Tuning a nanobody against PurS

PurS is a small subunit of bacterial phosphoribosylformylglycinamidine synthase, an enzyme of purine biosynthesis. The site we are looking at combines strand residues with one face of a helix and some neighboring loops. Everything said here about structures and binding comes from computational prediction, and none of it has been measured.

The target sequence is: MMVTVTFCSFALSLFCFSPMKYIAEIDIMPQKEILDPQGKAVKLGLHNLHMDTIDNVRIGKHIRLEVEADSEVQARETVDSACRQLLANLIMEEYSFSLHTA

The starting nanobody is: EVQLQASGGGLVQAGGSLRLSCAASRSLYEFLAMGWYRQAPGKQRELVASIRLSGRTNYPDSVKGRFAISRDNAENTVYLQMNSLKPEDTAVYYCNTRDSYGEDFWGQGTQVTVSS

Co-folded model of the target and the binder:
């Protein structure tokens, strides 16, 4: 099966028929020591509405995306690379994500 | 439920080395920050090392140059390499993770004792 699966995988595609689809839930937040103008503006607005007990407002992004991969490990590496190269500005932000099958 | 299992503590002579390990029950990618804290009897818990998913690290002056934090994302494990240990490093060491919602998760401590 191993050798024949390699030859037949283009015809039958038993393990390549449908690569796994994963959903990534990505949170991107401003770094704690970096000024967050959106959070500051929201805090001011809430205080103007007399919600003075609200403090330390931080505003970030949540990104949900799908990725096709041969394994969960590969999917995590792909999502991590996307975060590092594009989705997060690592000078100003930090990120985390979870992954689940679609 | 996040569970953190710390290990690697023990008794070591001054000048020696130890490596602490912290195995997480979830992917390390789920946490913005991972770190090690320590608490000696009668003292407040203090940061020893932190590492962000980006790879950025932070150390207080008391351990800078002697301790190194690292992580293995494939094994969901965070490490603390402790070199040139001093008696003042004697403490219970705790690993910690923080998620994007600001929630902290703490492991059980591991005792490190440095004899002179």
């Amino acid at each position: 099966m191993m050798v024949t699966v390699t030859f037949c995988s283009f015809a039958l595609s038993l393990f390549c028929f449908s690569p796994m689809k994963y959903i990534a839930e990505i949170d991107i937040m401003p770094q704690k020591e970096i000024l967050d103008p959106q959070g500051k503006a929201v805090k001011l607005g809430l205080h103007n509405l007399h919600m003075d007990t609200i403090d330390n407002v931080r505003i970030g992004k949540h990104i949900r995306l799908e990725v096709e991969a041969d394994s969960e490990v590969q999917a995590r590496e792909t999502v991590d690379s996307a975060c590092r190269q594009l989705l997060a500005n690592l000078i100003m932000e930090e990120y985390s994500f979870s992954l689940h099958t679609a | 439920e996040v569970q953190l299992q710390a290990s690697g503590g023990g008794l070591v002579q001054a000048g020696g080395s130890l490596r602490l390990s912290c195995a997480a029950s979830r992917s390390l990618y789920e946490f913005l920050a991972m770190g090690w804290y320590r608490q000696a009897p009668g003292k407040q818990r203090e940061l020893v090392a932190s590492i962000r998913l980006s790879g950025r690290t932070n150390y207080p002056d008391s351990v800078k140059g002697r301790f190194a934090i690292s992580r293995d994302n494939a094994e969901n494990t965070v490490y603390l390499q402790m070199n040139s240990l001093k008696p003042e490093d004697t403490a219970v060491y705790y690993c910690n993770t923080r998620d994007s919602y600001g929630e902290d998760f703490w492991g059980q401590g591991t005792q490190v004792t440095v004899s002179s």

Residues are numbered sequentially along each chain, with no antibody numbering scheme. At the outset, the binder's CDR1 lies along the target strand from Glu94 to Ser98 and reaches the helix at Arg76 and Asp80. CDR2 meets the target's Arg84, Leu90 and Glu94 and the loop bearing Gln31 and Glu33, while CDR3 sits by its Asp27 and Lys32.

We begin with threonine in place of the binder's Asn58, in CDR2, which is predicted to improve affinity. Neither side chain makes a lasting contact with PurS, and the binder's Ser27 actually loses its hydrogen bond to the target's Arg76, so the contacts don't explain the gain. Threonine's liking for strand conformations may help, but that is a guess. This mutant becomes the best design so far.

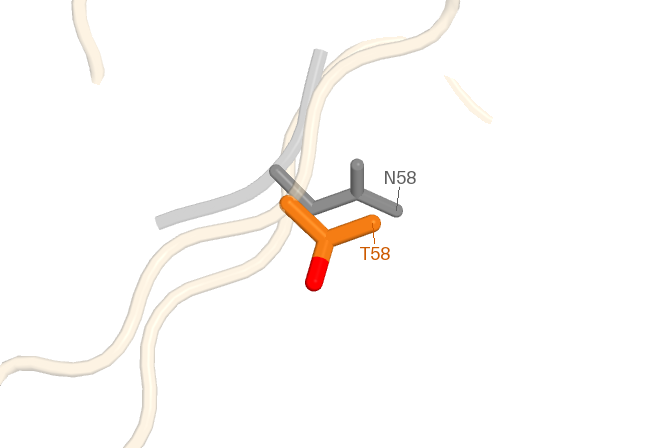
Threonine in place of Asn58, with the old side chain gray and the new one orange; target residues are blue in the close-ups, though none is near enough to appear here. In every panel, a dashed line is a polar contact in that particular model; the description keeps to bonds found in a majority of the models.

With lysine in place of the binder's Arg52, also in CDR2, we'd expect binding on par with the best design so far. Lysine rests against the target's Glu94 as arginine does and keeps the positive charge. The binder's Arg56 loses its salt bridge to the target's Glu33, apparently at little net cost. Arg52 stays.

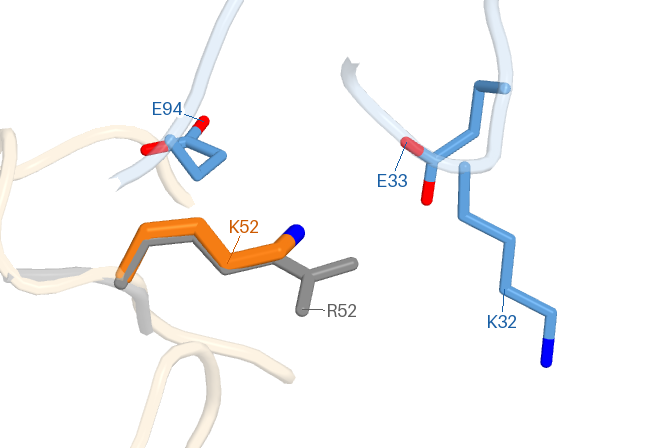
Lysine in place of Arg52, with the target's Lys32, Glu33 and Glu94.

Putting histidine in place of Glu30, in the binder's CDR1, loosens the predicted grip. The glutamate lies against the target's Ser98, whereas the histidine only grazes Ser96 and Phe97. A flexible side chain probably settles along this strand more easily than a ring does, and we keep Glu30.

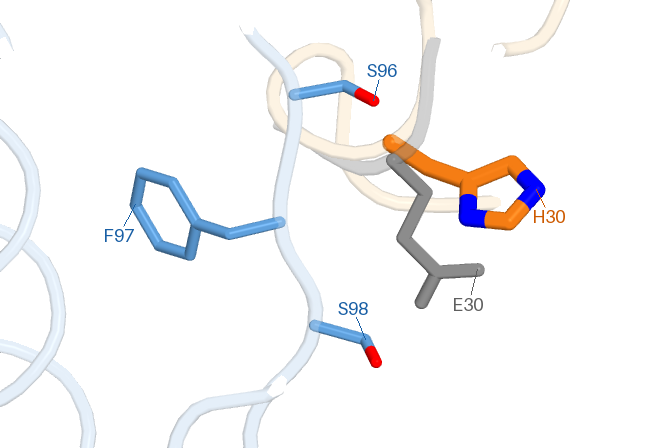
Histidine in place of Glu30, beside the target's Ser96, Phe97 and Ser98.

A CDR2 mutant with tyrosine in place of Arg52 and alanine in place of Leu53 is predicted to bind more tightly than the best design so far. Tyr52 takes over the contact with the target's Glu94. Ala53 gives up leucine's contact with the target's Ser96 but still touches Tyr95 and keeps the backbone hydrogen bond to Arg84. Over in CDR1, the binder's Tyr29 gains a hydrogen bond to the target's Asp80, suggesting that the nanobody seats itself a little differently. We can't divide the credit between the swaps, and both go forward.

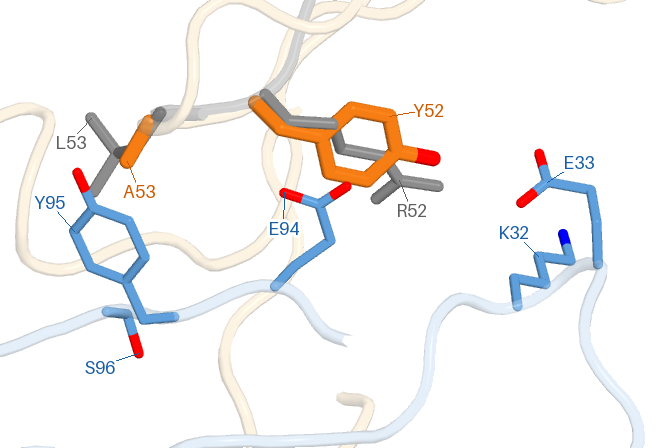
Tyrosine in place of Arg52 and alanine in place of Leu53, with the target's Lys32, Glu33, Glu94, Tyr95 and Ser96.

Now take leucine in place of Ser100, in the binder's CDR3, which hurts predicted binding. Serine both touches the target's Asp27 and hydrogen-bonds to it. Leucine keeps the touch but has no hydroxyl to offer, likely leaving a carboxylate against hydrocarbon without its polar partner. The serine stays.

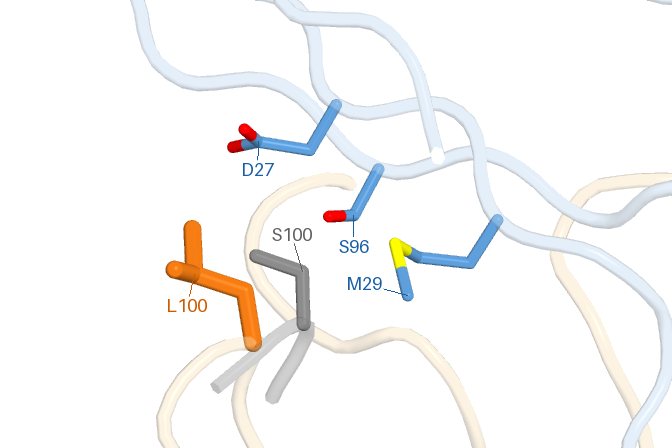
Leucine in place of Ser100, near the target's Asp27, Met29 and Ser96.

Glutamine in place of the binder's Ser27, in CDR1, is predicted to be strongly detrimental. Locally it looks attractive, since serine now only brushes the target's Arg76 and glutamine forms a hydrogen bond with it. But the binder's Tyr29 loses both its packing and its hydrogen bond with the target's Asp80, and Glu30 comes away from the target's Ser98. The longer side chain seems to win its bond by displacing the rest of the loop, so Ser27 remains.

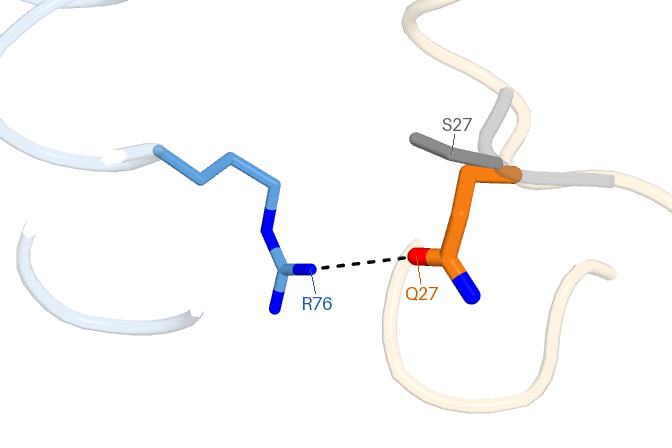
Glutamine in place of Ser27, with the target's Arg76.

Methionine in place of Leu32, further along CDR1, leaves predicted affinity about where it is. Leucine covers the target's Met29, Glu94, Tyr95 and Ser96, and methionine makes much the same contacts, exchanging Ser96 for Asp27. The patch appears to accept either hydrophobic shape, and we stay with leucine.

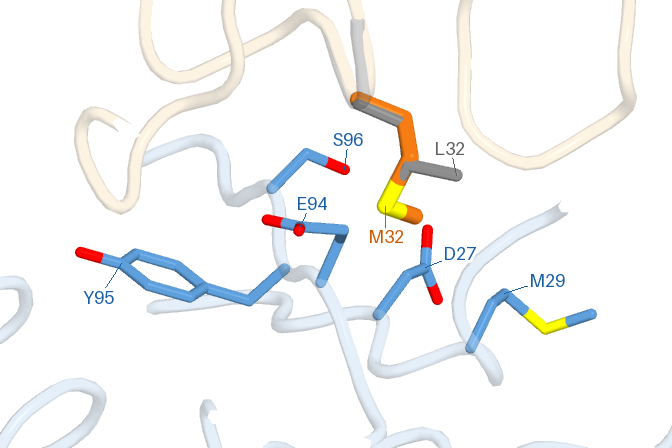
Methionine in place of Leu32, among the target's Asp27, Met29, Glu94, Tyr95 and Ser96.

For valine in place of the binder's Tyr29, we'd expect far weaker binding than for the best design so far. The tyrosine lies against the target's Arg76, Asp80 and Phe97, hydrogen-bonds to Asp80, and pairs its backbone with that of Phe97, tying helix and strand together. With valine the complex can't be modelled with confidence, so there are no new contacts to read. Presumably a short, branched side chain cannot span that space. Tyr29 is kept.

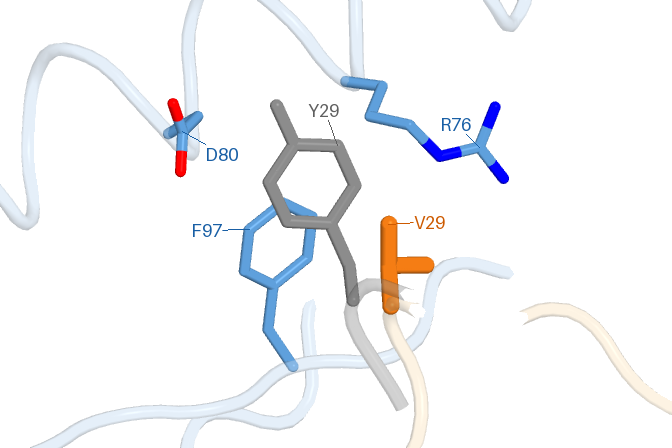
Valine in place of Tyr29, with the target's Arg76, Asp80 and Phe97.

Returning to CDR3, tyrosine in place of Ser100 weakens the predicted hold on PurS. The ring touches the target's Met29 as well as Asp27, but serine's hydrogen bond to Asp27 is gone. Tyrosine has a hydroxyl, though probably too far from the backbone to stand in. Together with the leucine result, this suggests that the short polar contact is worth more than added bulk, and Ser100 stays again.

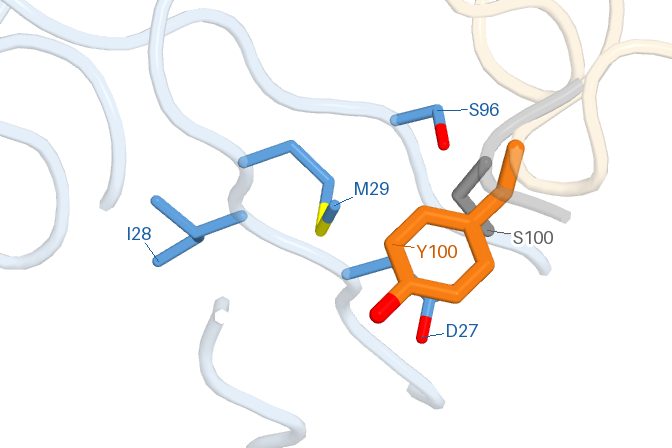
Tyrosine in place of Ser100, near the target's Asp27, Ile28, Met29 and Ser96.

A mutant with tyrosine in place of Ser54, in CDR2, and serine in place of Arg98, in CDR3, is predicted to bind much less tightly. Ser54 touches the target's Leu90, hydrogen-bonds to Glu94 and bonds through its backbone to Arg84. Tyrosine retains only the Leu90 contact, and the binder's Ala53 loses its own backbone bond to Arg84. Ser98 makes no lasting contact, but the swap removes a positive charge from beside the target's Lys32, which ought to be welcome. I suspect crowding at position 54, although the pair doesn't isolate it. Neither swap is kept.

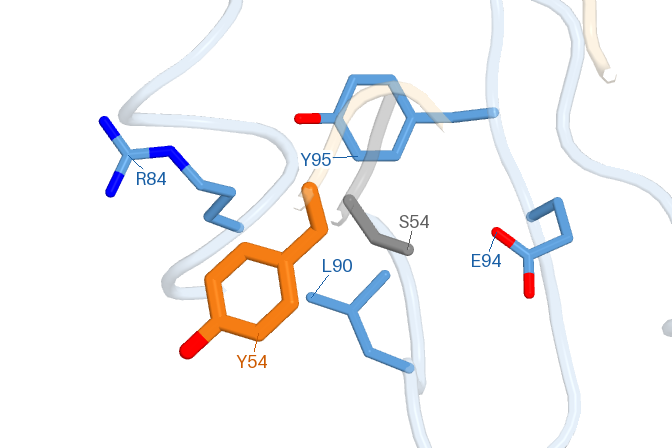
Tyrosine in place of Ser54, with the target's Arg84, Leu90, Glu94 and Tyr95.

Then there is glutamate in place of the binder's Ala33, in CDR1, which helps predicted binding. Alanine has no lasting contact with PurS, while glutamate reaches the target's Lys32 and forms a salt bridge. That lysine also has the binder's Arg98 nearby, so a negative charge plausibly eases the repulsion as well. This mutant is now the best design so far.

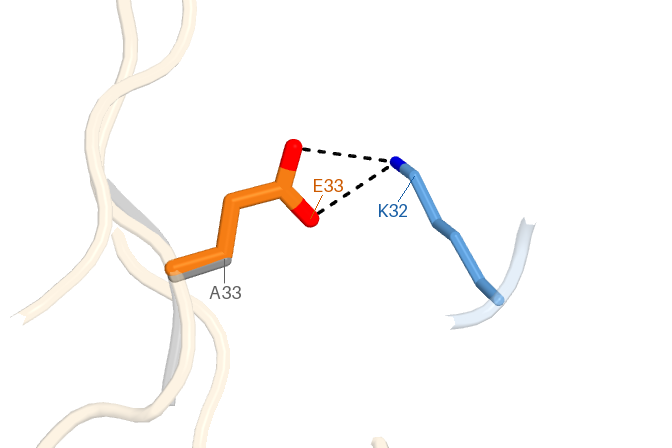
Glutamate in place of the binder's Ala33, with the target's Lys32.

Glutamine in place of Tyr29 together with phenylalanine in place of Tyr52 is predicted to be very damaging. Gln29 still touches the target's Arg76 and Phe97 and keeps the backbone pairing, but loses hold of Asp80. Phe52 rests on the target's Glu94 just as tyrosine does. Elsewhere, the binder's Glu30 and Ala53 lose backbone bonds to the target's Phe97 and Arg84 respectively, and framework Arg71 comes close to the likewise positive Arg84. The valine result makes position 29 the likelier cause, but the missing hydroxyl at 52 could contribute. Both tyrosines stay.

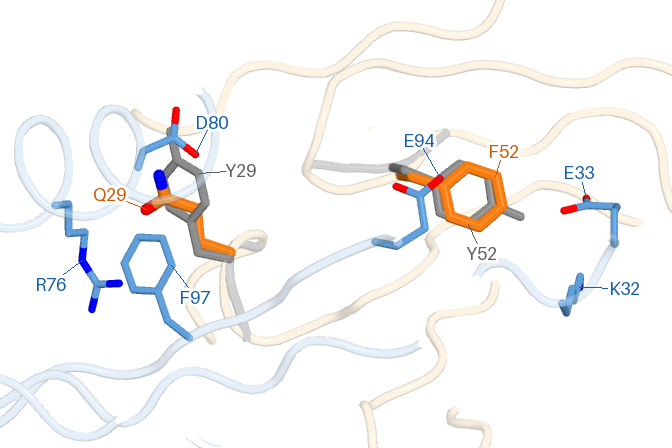
Glutamine in place of Tyr29 and phenylalanine in place of Tyr52, with the target's Lys32, Glu33, Arg76, Asp80, Glu94 and Phe97.

Isoleucine in place of the binder's Leu32 makes little difference to predicted affinity. It holds on to the target's Met29 and Glu94 while letting go of Tyr95 and Ser96. As with methionine, hydrophobic cover over Met29 and Glu94 seems to be enough. Leu32 remains.

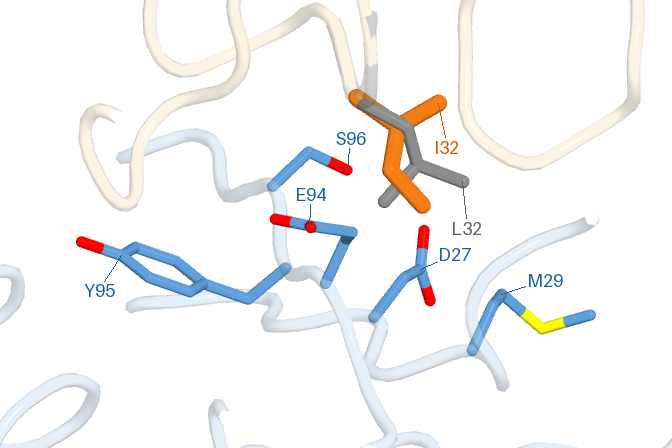
Isoleucine in place of Leu32, among the target's Asp27, Met29, Glu94, Tyr95 and Ser96.

With isoleucine in place of Tyr101, in the binder's CDR3, we'd expect binding to match the best design so far. The tyrosine only skims the target's Asp27 and isoleucine has no lasting contact, so there is probably little to lose here. The swap is not taken up.

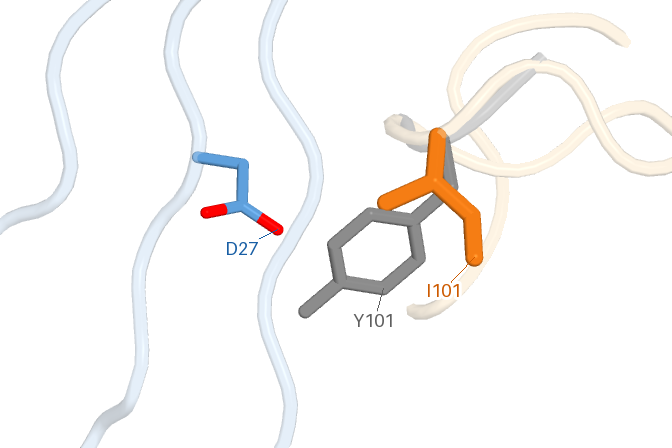
Isoleucine in place of Tyr101, near the target's Asp27.

Putting histidine in place of Arg56, in the binder's CDR2, greatly loosens the predicted grip. Arginine lies against the target's Gln31 and forms salt bridges with its Glu33 and Glu94. Histidine, shorter and mostly uncharged at neutral pH, makes only glancing contact with Glu94. This acidic patch appears to need both reach and positive charge, and Arg56 is kept.

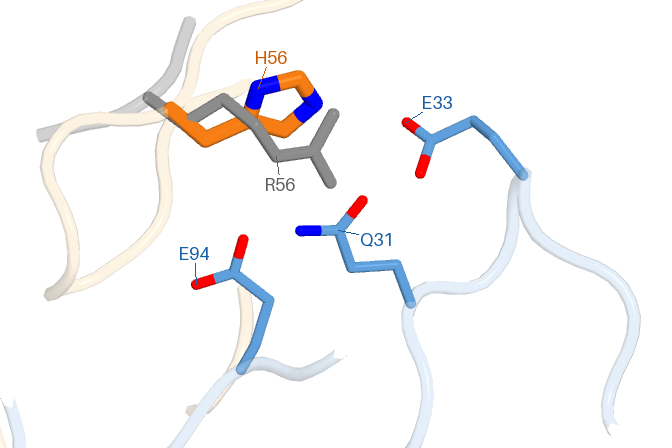
Histidine in place of Arg56, with the target's Gln31, Glu33 and Glu94.

The mutant with threonine in place of Asp99, in CDR3, is predicted to bind more tightly than the best design so far. Neither residue stays in touch with PurS, and the only contact change is that the binder's Leu32 leaves the target's Ser96, which doesn't account for the gain. An effect on loop shape or overall charge is possible. The swap is kept.

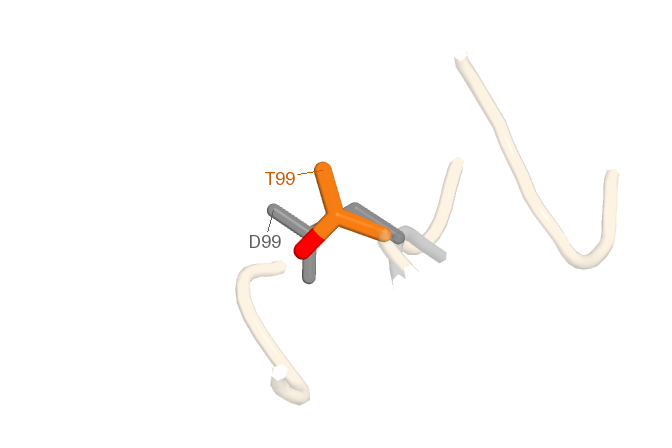
Threonine in place of Asp99, with no target residue near enough to be drawn.

That mutant is the best of the run, with a confidently modelled interface and far better predicted binding than the starting nanobody. It carries the new residues Glu33, Tyr52, Ala53, Thr58 and Thr99.

Its sequence is: EVQLQASGGGLVQAGGSLRLSCAASRSLYEFLEMGWYRQAPGKQRELVASIYASGRTTYPDSVKGRFAISRDNAENTVYLQMNSLKPEDTAVYYCNTRTSYGEDFWGQGTQVTVSS

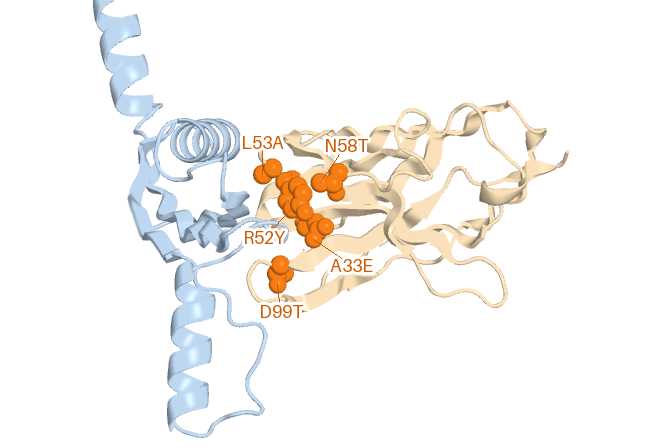
The whole final complex, with the target pale blue, the binder pale orange and the side chains that differ from the start as orange spheres.

So what does PurS want from a binder? The predictions favor a tyrosine at binder position 29, spanning the target's Arg76, Asp80 and Phe97, and an arginine at 56, reaching its Glu33 and Glu94. They favor a glutamate at binder position 33 opposite the target's Lys32, and a small hydrogen-bonding serine at 100 against its Asp27. Position 32 takes leucine, methionine or isoleucine over the target's Met29 and Glu94. In CDR2, the favored combination is Tyr52 followed by compact Ala53 and Ser54, whose backbones engage the target's Arg84, though the evidence there comes mostly from paired swaps. Threonines at 58 and 99 are also favored, for reasons the contacts don't reveal.

The models argue against giving up Tyr29 or Arg56, lengthening Ser27 to glutamine, putting histidine at 30, and adding bulk at 100 or, less certainly, at 54. They also suggest that a new contact is a poor bargain when it disturbs the way CDR1 sits against the target's helix and strand.